# Antibody Fv variants against a bacterial acylphosphatase

Target acylphosphatase: MNDNGEKRKALRLHGRVQGVGFRWWAQRQGERLQLRGFVRNCPDGTVEIAFAGPAAGVDEMSRLLQDGPRTARVDRVESLPEPDSLPDSFRIGGP

Starting binder: VH: QVQLVQSGAEVKKPGASVKVSCKASGYTFTTHFIHWVRQAPGQGLEWMGYINPSSGDAKYNEKFKGKATMTSDTSASTAYMELSSLRSDDTAVYYCAREASPLKVYFGYWGQGTTVTVSS VL: DIVMTQSPSTLSASVGDRVTITCKASQSWDWVLAWYQQKPGKAPKLLISDADGLESGVPSRFSGSGSGTEFTLTISSLQPDDFATYFCQQINEPPLTFGQGTKLEIK

Modelled complex:
Amino acid sequence: MNDNGEKRKALRLHGRVQGVGFRWWAQRQGERLQLRGFVRNCPDGTVEIAFAGPAAGVDEMSRLLQDGPRTARVDRVESLPEPDSLPDSFRIGGP
Amino acid sequence: QVQLVQSGAEVKKPGASVKVSCKASGYTFTTHFIHWVRQAPGQGLEWMGYINPSSGDAKYNEKFKGKATMTSDTSASTAYMELSSLRSDDTAVYYCAREASPLKVYFGYWGQGTTVTVSS
Amino acid sequence: DIVMTQSPSTLSASVGDRVTITCKASQSWDWVLAWYQQKPGKAPKLLISDADGLESGVPSRFSGSGSGTEFTLTISSLQPDDFATYFCQQINEPPLTFGQGTKLEIK
């Protein structure tokens, strides 16, 4: 459910994105940008992330995810369908 | 210059509580997270958690959940950590630390430490 | 929790010596790791970020290296000001664990 002024995105990240501190880095950025959502490792080696919040925060997170943390290498960013609902906080783990 | 100045030493009895302050200056207080680290006498450093001063939200090392409460007052540019139900093994120096940048969790700036002594 | 194990716990050395302190992580992958120096009665001071990134104002005799599970801090020519305790810290995931410390003493 979208609130007025709340933007949402869901993405799958490909590359060297697991085992490099990605999920905790993303949680911290989500907290800083006042976003709610989740980030998880997927069995195929990708990272799935979905987030919602202020449009400026969503745009900045999308920009940061092009590179990820310094330990990561993001080779491709795939758009996913927005989930029906998101957690009230930014958490590590599935929806 | 970024500076973190902590409140003075405290001596407490078991069962009491203590609230340590960490006043920040030299930057915009809400732009960086504040972490808390403890060091028991003769021991190493132990990460306790952090607070986001912009939102007031805190995250805790599970070991200290229920023991520590982290808050902030943006009008005073001050972070606080309260320890409840003190025990003798809570005796330590408690540091606040600021991240080096908003994108990196390296503790680039540290308060001078606050010694909390818990004795009967 | 990720355990960071430093060695040695105490190191005795003379001015001018080359010294190496090791930090091992309990899990194997690429880590982001910091090194701190702490003198008695003082707060820690950040020396190395990103395993090998020398912080501004830190003397060039300090260097960091490593990847995977093993990281080192090296002082190429020990100076009197370098006698202190050194800590590594992993920042890949909470809790952000420190090594137990290495006390560097004058011989």

The site comprised a helical stretch of the target including W24, R28, E31 and R32, nearby L64, loops around G19, Q34 and R70, and strand residues R16, F90 and I92. Every structure and binding outcome described here was computed, and none was measured.

Binder residues are marked VH or VL, and unmarked residues belong to the target. Numbering is sequential along each chain. Each step was made from, and compared with, the best design so far, called the parent.

## Step 1

VH S54→I, VH K59→M, VH L103→Y and VL D50→I were combined. In the parent, VH S54 grazed Q34, VH L103 rested on L64, and VH K59 and VL D50 formed salt bridges with E31 and R70, respectively. Put simply, the variant was predicted to stick less tightly, and it was dropped. It had no reliable pose. Removing both charged partners was a plausible cost, though no replacement was isolated.

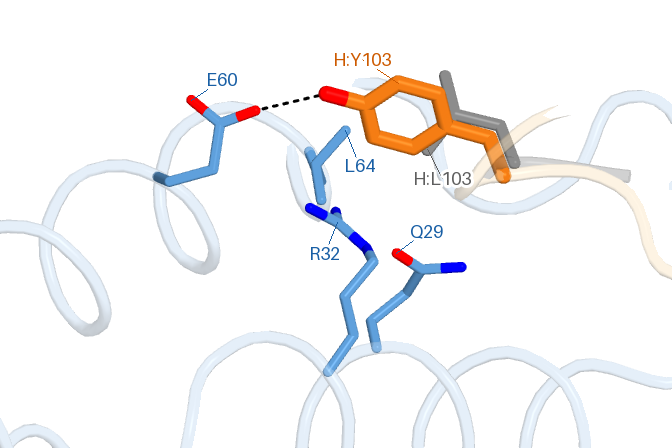
VH L103→Y, with the old side chain gray, the new one orange, and target Q29, R32, E60 and L64 blue. Throughout, dashed lines are the polar contacts of just the one model drawn; some don't hold up in repeat predictions, and the text doesn't count them.

## Step 2

VH K104→Q replaced a lysine near the like-charged R70, and VH V105→L enlarged a residue lying against W24 and R28. Following these replacements, modelled binding was weaker, and the parent stayed. The variant could not be placed with confidence. Easing charge repulsion would normally help, so leucine may have fitted poorly, but the two effects were not separated.

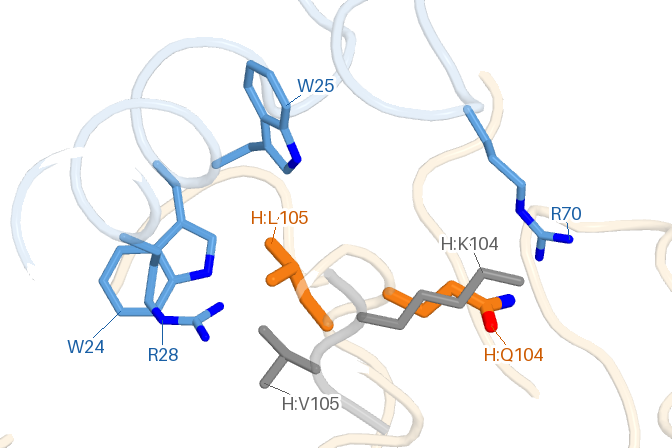
VH V105→L and VH K104→Q with target W24, W25, R28 and R70.

## Step 3

VL W29→F shrank a ring that lay against G19. For this binder, the replacement was predicted to be roughly binding-neutral, and it was not kept. Phenylalanine only brushed G19. Elsewhere, VH Y50 met W24, VL V32 met V20, and the VH P102 backbone hydrogen-bonded to Q29. The larger ring appeared dispensable.

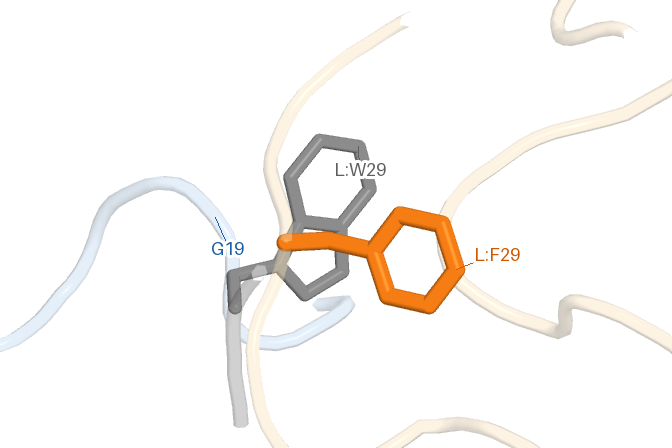
VL W29→F beside target G19.

## Step 4

VH Y50→R replaced a tyrosine that both packed against E31 and hydrogen-bonded to it. The variant's computed affinity fell far below that of the parent, which was retained. No dependable pose emerged. Although arginine could in principle pair with E31, it probably suffered from lacking the ring and bringing positive charge near R28.

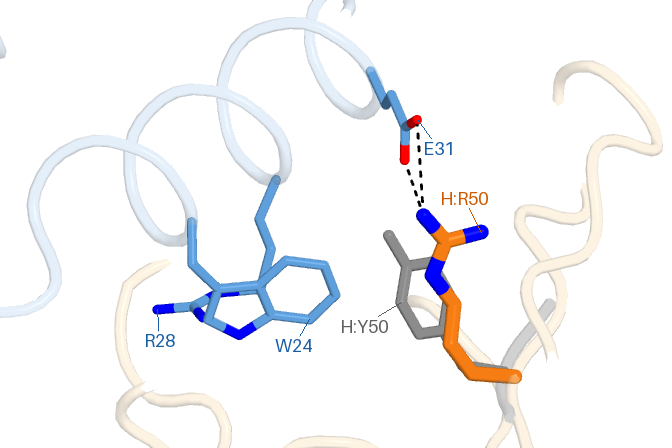
VH Y50→R with target W24, R28 and E31.

## Step 5

VH P102→W and VH L103→Y put large aromatics at CDR-H3 positions that had touched R32 and L64, respectively. As a result, predicted affinity decreased sharply, and the pair was discarded. The binding geometry was uncertain. The rings may have crowded the target's helices, or losing proline may have loosened the loop.

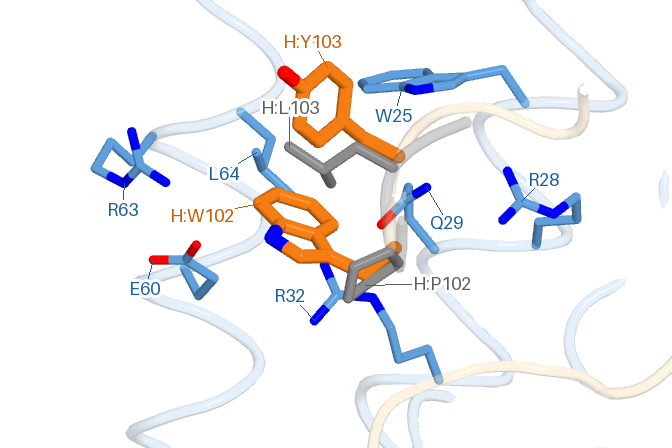
VH P102→W and VH L103→Y among target residues including W25, Q29, R32 and L64.

## Step 6

VH Y50→G, VH S54→P, VH P102→L and VH L103→I changed residues that had touched E31, Q34 (lightly), R32 and L64, in that order. In short, the binder was expected to hold on far less tightly, so the parent stood. No trustworthy pose was found. Given step 4, losing the tyrosine could have been enough, although the other replacements may have contributed.

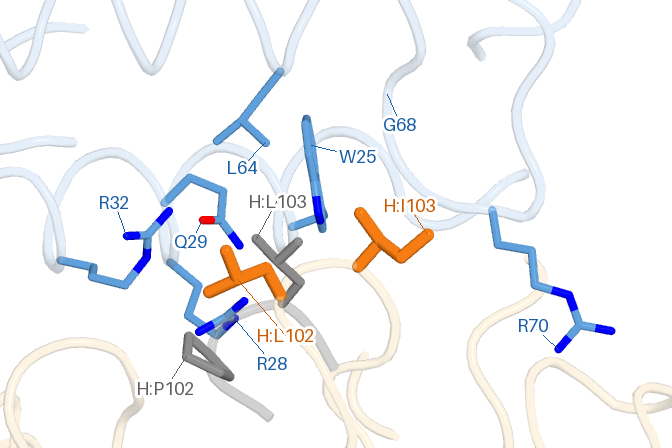
VH P102→L and VH L103→I among target residues including W25, R28, R32 and L64.

## Step 7

This step combined VH F33→Y, VH S54→H, VH E99→D and VH L103→G. The phenylalanine had lain against R28 and R32, the serine had grazed Q34, the glutamate had paired with R28, and the leucine had touched L64. After these replacements, the binder was predicted to bind much more weakly and was set aside. Its placement was unresolved. A shorter acid might have struggled to reach R28, and glycine offered L64 no side chain, but neither cause was tested alone.

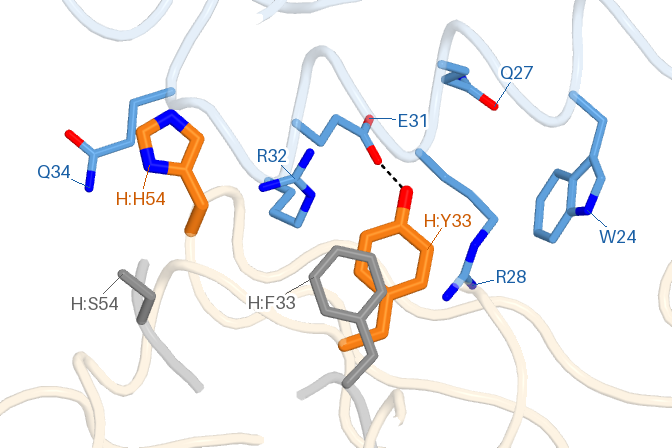
VH F33→Y and VH S54→H with target residues including R28, E31, R32 and Q34.

## Step 8

VH S54→L replaced the CDR-H2 serine that scarcely reached Q34. For this binder, the replacement helped predicted binding, and the variant became the parent. Leucine packed against Q34, and VH Y50 gained contact with W24. The longer, nonpolar side chain probably covered surface that serine had left open.

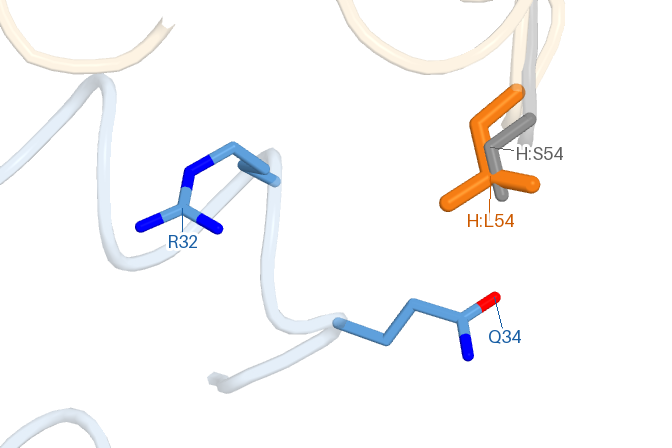
VH S54→L beside target R32 and Q34.

## Step 9

VL W29→F was paired with VL I91→Y. The tryptophan had rested on G19, while the isoleucine had only skimmed W24. Computed affinity increased greatly relative to the parent, and both replacements were carried forward.

VL F29 lightly touched G19, and VL Y91 lightly touched G21 and W24. VH Y50 gained packing against R28 and E31, and VH K59 hydrogen-bonded to the F90 backbone, while VL D50 lost packing against R70. Since VL W29→F had been neutral on the earlier parent, the tyrosine was the likelier contributor. Its own faint contacts did not explain so large a gain.

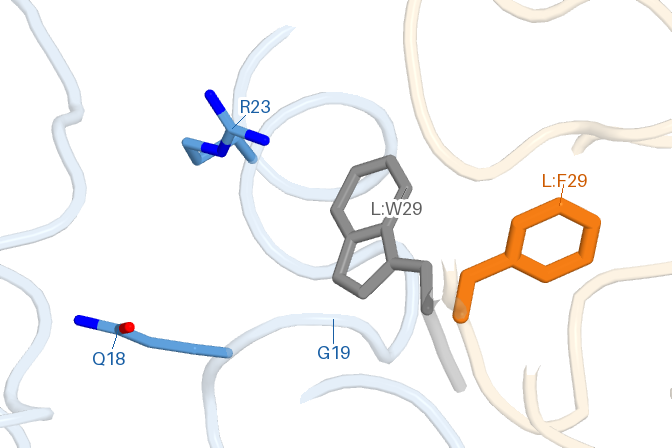
VL W29→F with target Q18, G19 and R23.

## Step 10

VH V105→L, VL W31→L, VL N92→L and VL P94→G came together. The valine had contacted W24 and R28, the tryptophan T71, and the proline W24 and I92. The asparagine had hydrogen-bonded to the G21 backbone. As a result of the replacements, modelled affinity dropped steeply, and the parent was kept.

VH L105 added contact with W25, VL L31 still met T71, and VL D50 regained packing against R70. However, VL L92 lay against G19 without the hydrogen bond, and VL G94 hardly reached W24. The contacts of VH L54 with Q34, VH K59 with F90 and VL V32 with G21 also disappeared. The missing hydrogen bond, or extra bulk at VH 105, may have shifted the binder.

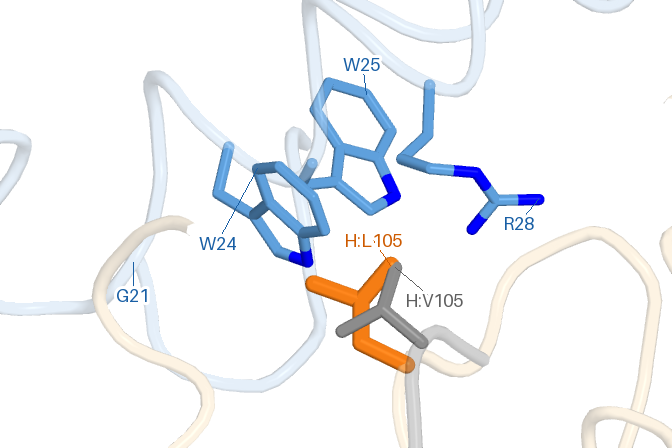
VH V105→L with target G21, W24, W25 and R28.

## Step 11

VL P94→G alone removed the ring that sat against W24 and I92. Put simply, the binder was predicted to stick about as before, and proline stayed. Glycine kept only a glancing contact with W24. The VH L103 backbone gained a hydrogen bond to W25, while VH V105 lost its packing against R28. This replacement alone was therefore unlikely to explain step 10.

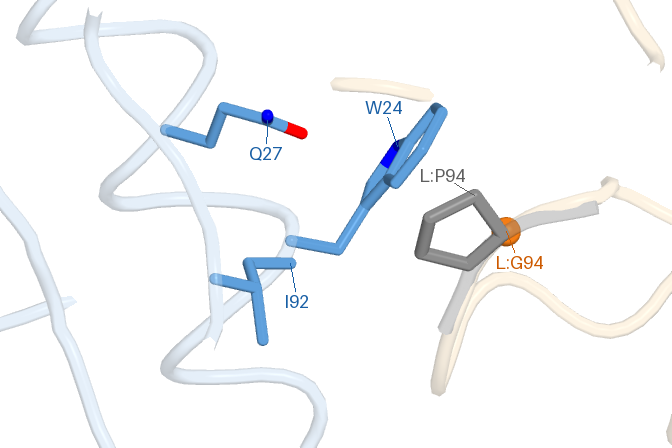
VL P94→G with target W24, Q27 and I92.

## Step 12

VL G53→I added a side chain at a CDR-L2 position with no consistent target contact. Following the replacement, modelled binding was about as strong as before, and the parent was unchanged. Isoleucine leaned on R70, but contact with a flexible loop arginine may have been worth little.

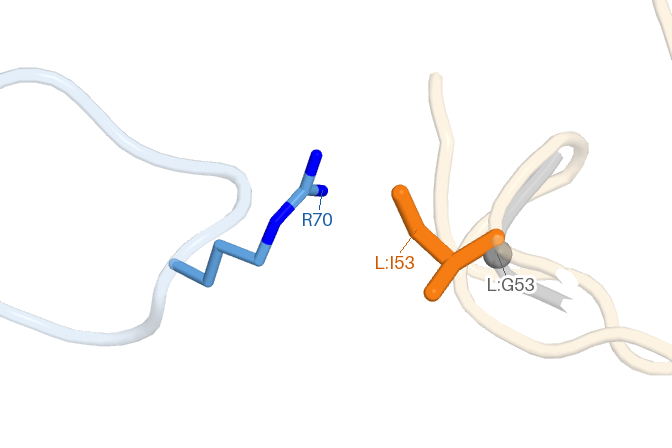
VL G53→I beside target R70.

## Step 13

VH F33→E replaced a ring lying against R28, E31 and R32, and VL D30→I changed a residue whose backbone hydrogen-bonded to that of G19. For this binder, the pair severely hindered predicted binding and was not adopted. There was no convincing pose to inspect. Glutamate may have sacrificed ring packing and repelled E31, while isoleucine may have disturbed CDR-L1.

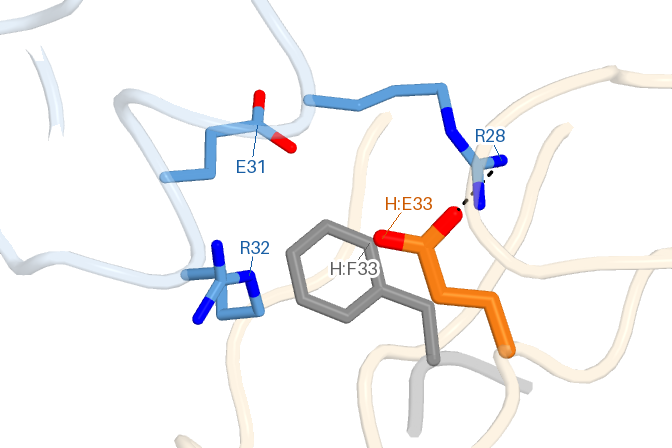
VH F33→E with target R28, E31 and R32.

## Step 14

VH Y50→G removed a side chain that touched W24, R28 and E31 and hydrogen-bonded to the last. VH E99→R reversed the charge of the salt-bridge partner of R28. The variant's expected affinity was far lower than the parent's, and it went no further. Its pose remained uncertain. An empty space beside the helix and a positive charge facing R28 were both plausible causes.

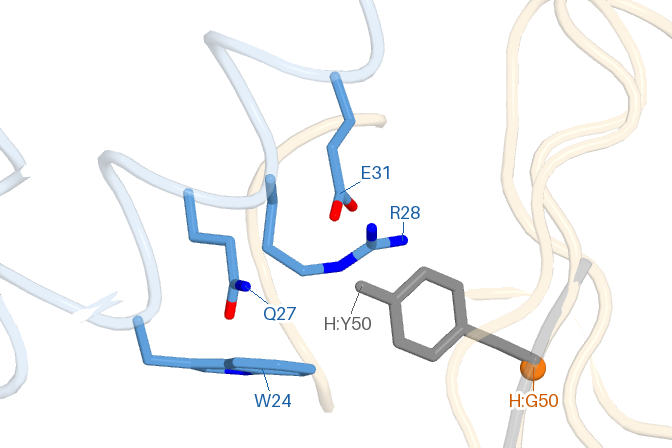
VH Y50→G, with the variant laid onto the parent's pose, near target W24, Q27, R28 and E31.

## Step 15

VH F33→H, VH P102→R, VL W31→L and VL G53→I were combined. The phenylalanine had contacted R28, E31 and R32, and the proline had touched R32 while hydrogen-bonding through its backbone to Q29. The tryptophan had rested on T71, and the glycine had no steady partner. As a result of these replacements, predicted affinity increased, and all were kept.

VH H33 stayed against R28 and hydrogen-bonded to E31. VH R102 preserved both proline contacts despite placing like charge near R32. VL L31 still touched T71, and VL I53 met R70. The VH L103 backbone gained a hydrogen bond to W25, while VH K59 lost its bond to F90. Histidine may have helped by offering a ring with a polar edge, but no single replacement could be credited.

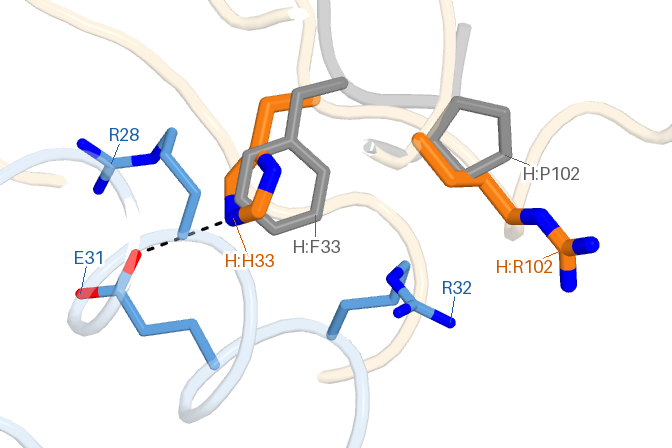
VH F33→H and VH P102→R with target R28, E31 and R32.

## The resulting design

Step 15 gave the overall best design, predicted to bind far better than the start. It carried VH F33→H, VH S54→L, VH P102→R, VL W29→F, VL W31→L, VL G53→I and VL I91→Y.

Final binder: VH: QVQLVQSGAEVKKPGASVKVSCKASGYTFTTHHIHWVRQAPGQGLEWMGYINPLSGDAKYNEKFKGKATMTSDTSASTAYMELSSLRSDDTAVYYCAREASRLKVYFGYWGQGTTVTVSS VL: DIVMTQSPSTLSASVGDRVTITCKASQSFDLVLAWYQQKPGKAPKLLISDADILESGVPSRFSGSGSGTEFTLTISSLQPDDFATYFCQQYNEPPLTFGQGTKLEIK

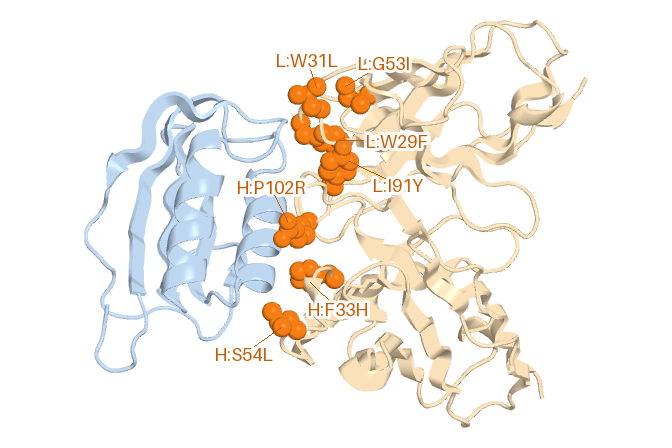
The final complex, with the target pale blue, the binder pale orange, and side chains that differ from the start as orange spheres.

## What the target wanted from a binder

The predictions favored aromatic and nonpolar side chains around W24, supplied by VH H35, VH W47, VH Y50, VH V105 and VL L96. They also favored keeping opposite charges on the target's charged residues: VH E99 for R28, VH K59 for E31, VL D50 for R70 and VL E93 for R23, though none of these was tested alone.

Beside R28 and E31, the preferred residues were rings able to hydrogen-bond, most clearly VH Y50 and possibly VH H33. Leucine at VH 54 improved modelled binding by itself, and tyrosine at VL 91 probably did too. VL D30 and VL N92 held the backbone of the target's G19–G21 loop, while the single replacements at VL 29, VL 53 and VL 94 mattered little.

The predictions argued most directly against replacing VH Y50. Removing salt bridges, placing an acid at VH 33, replacing VH L103 and enlarging VH V105 also looked best avoided, although that evidence came only from combined replacements.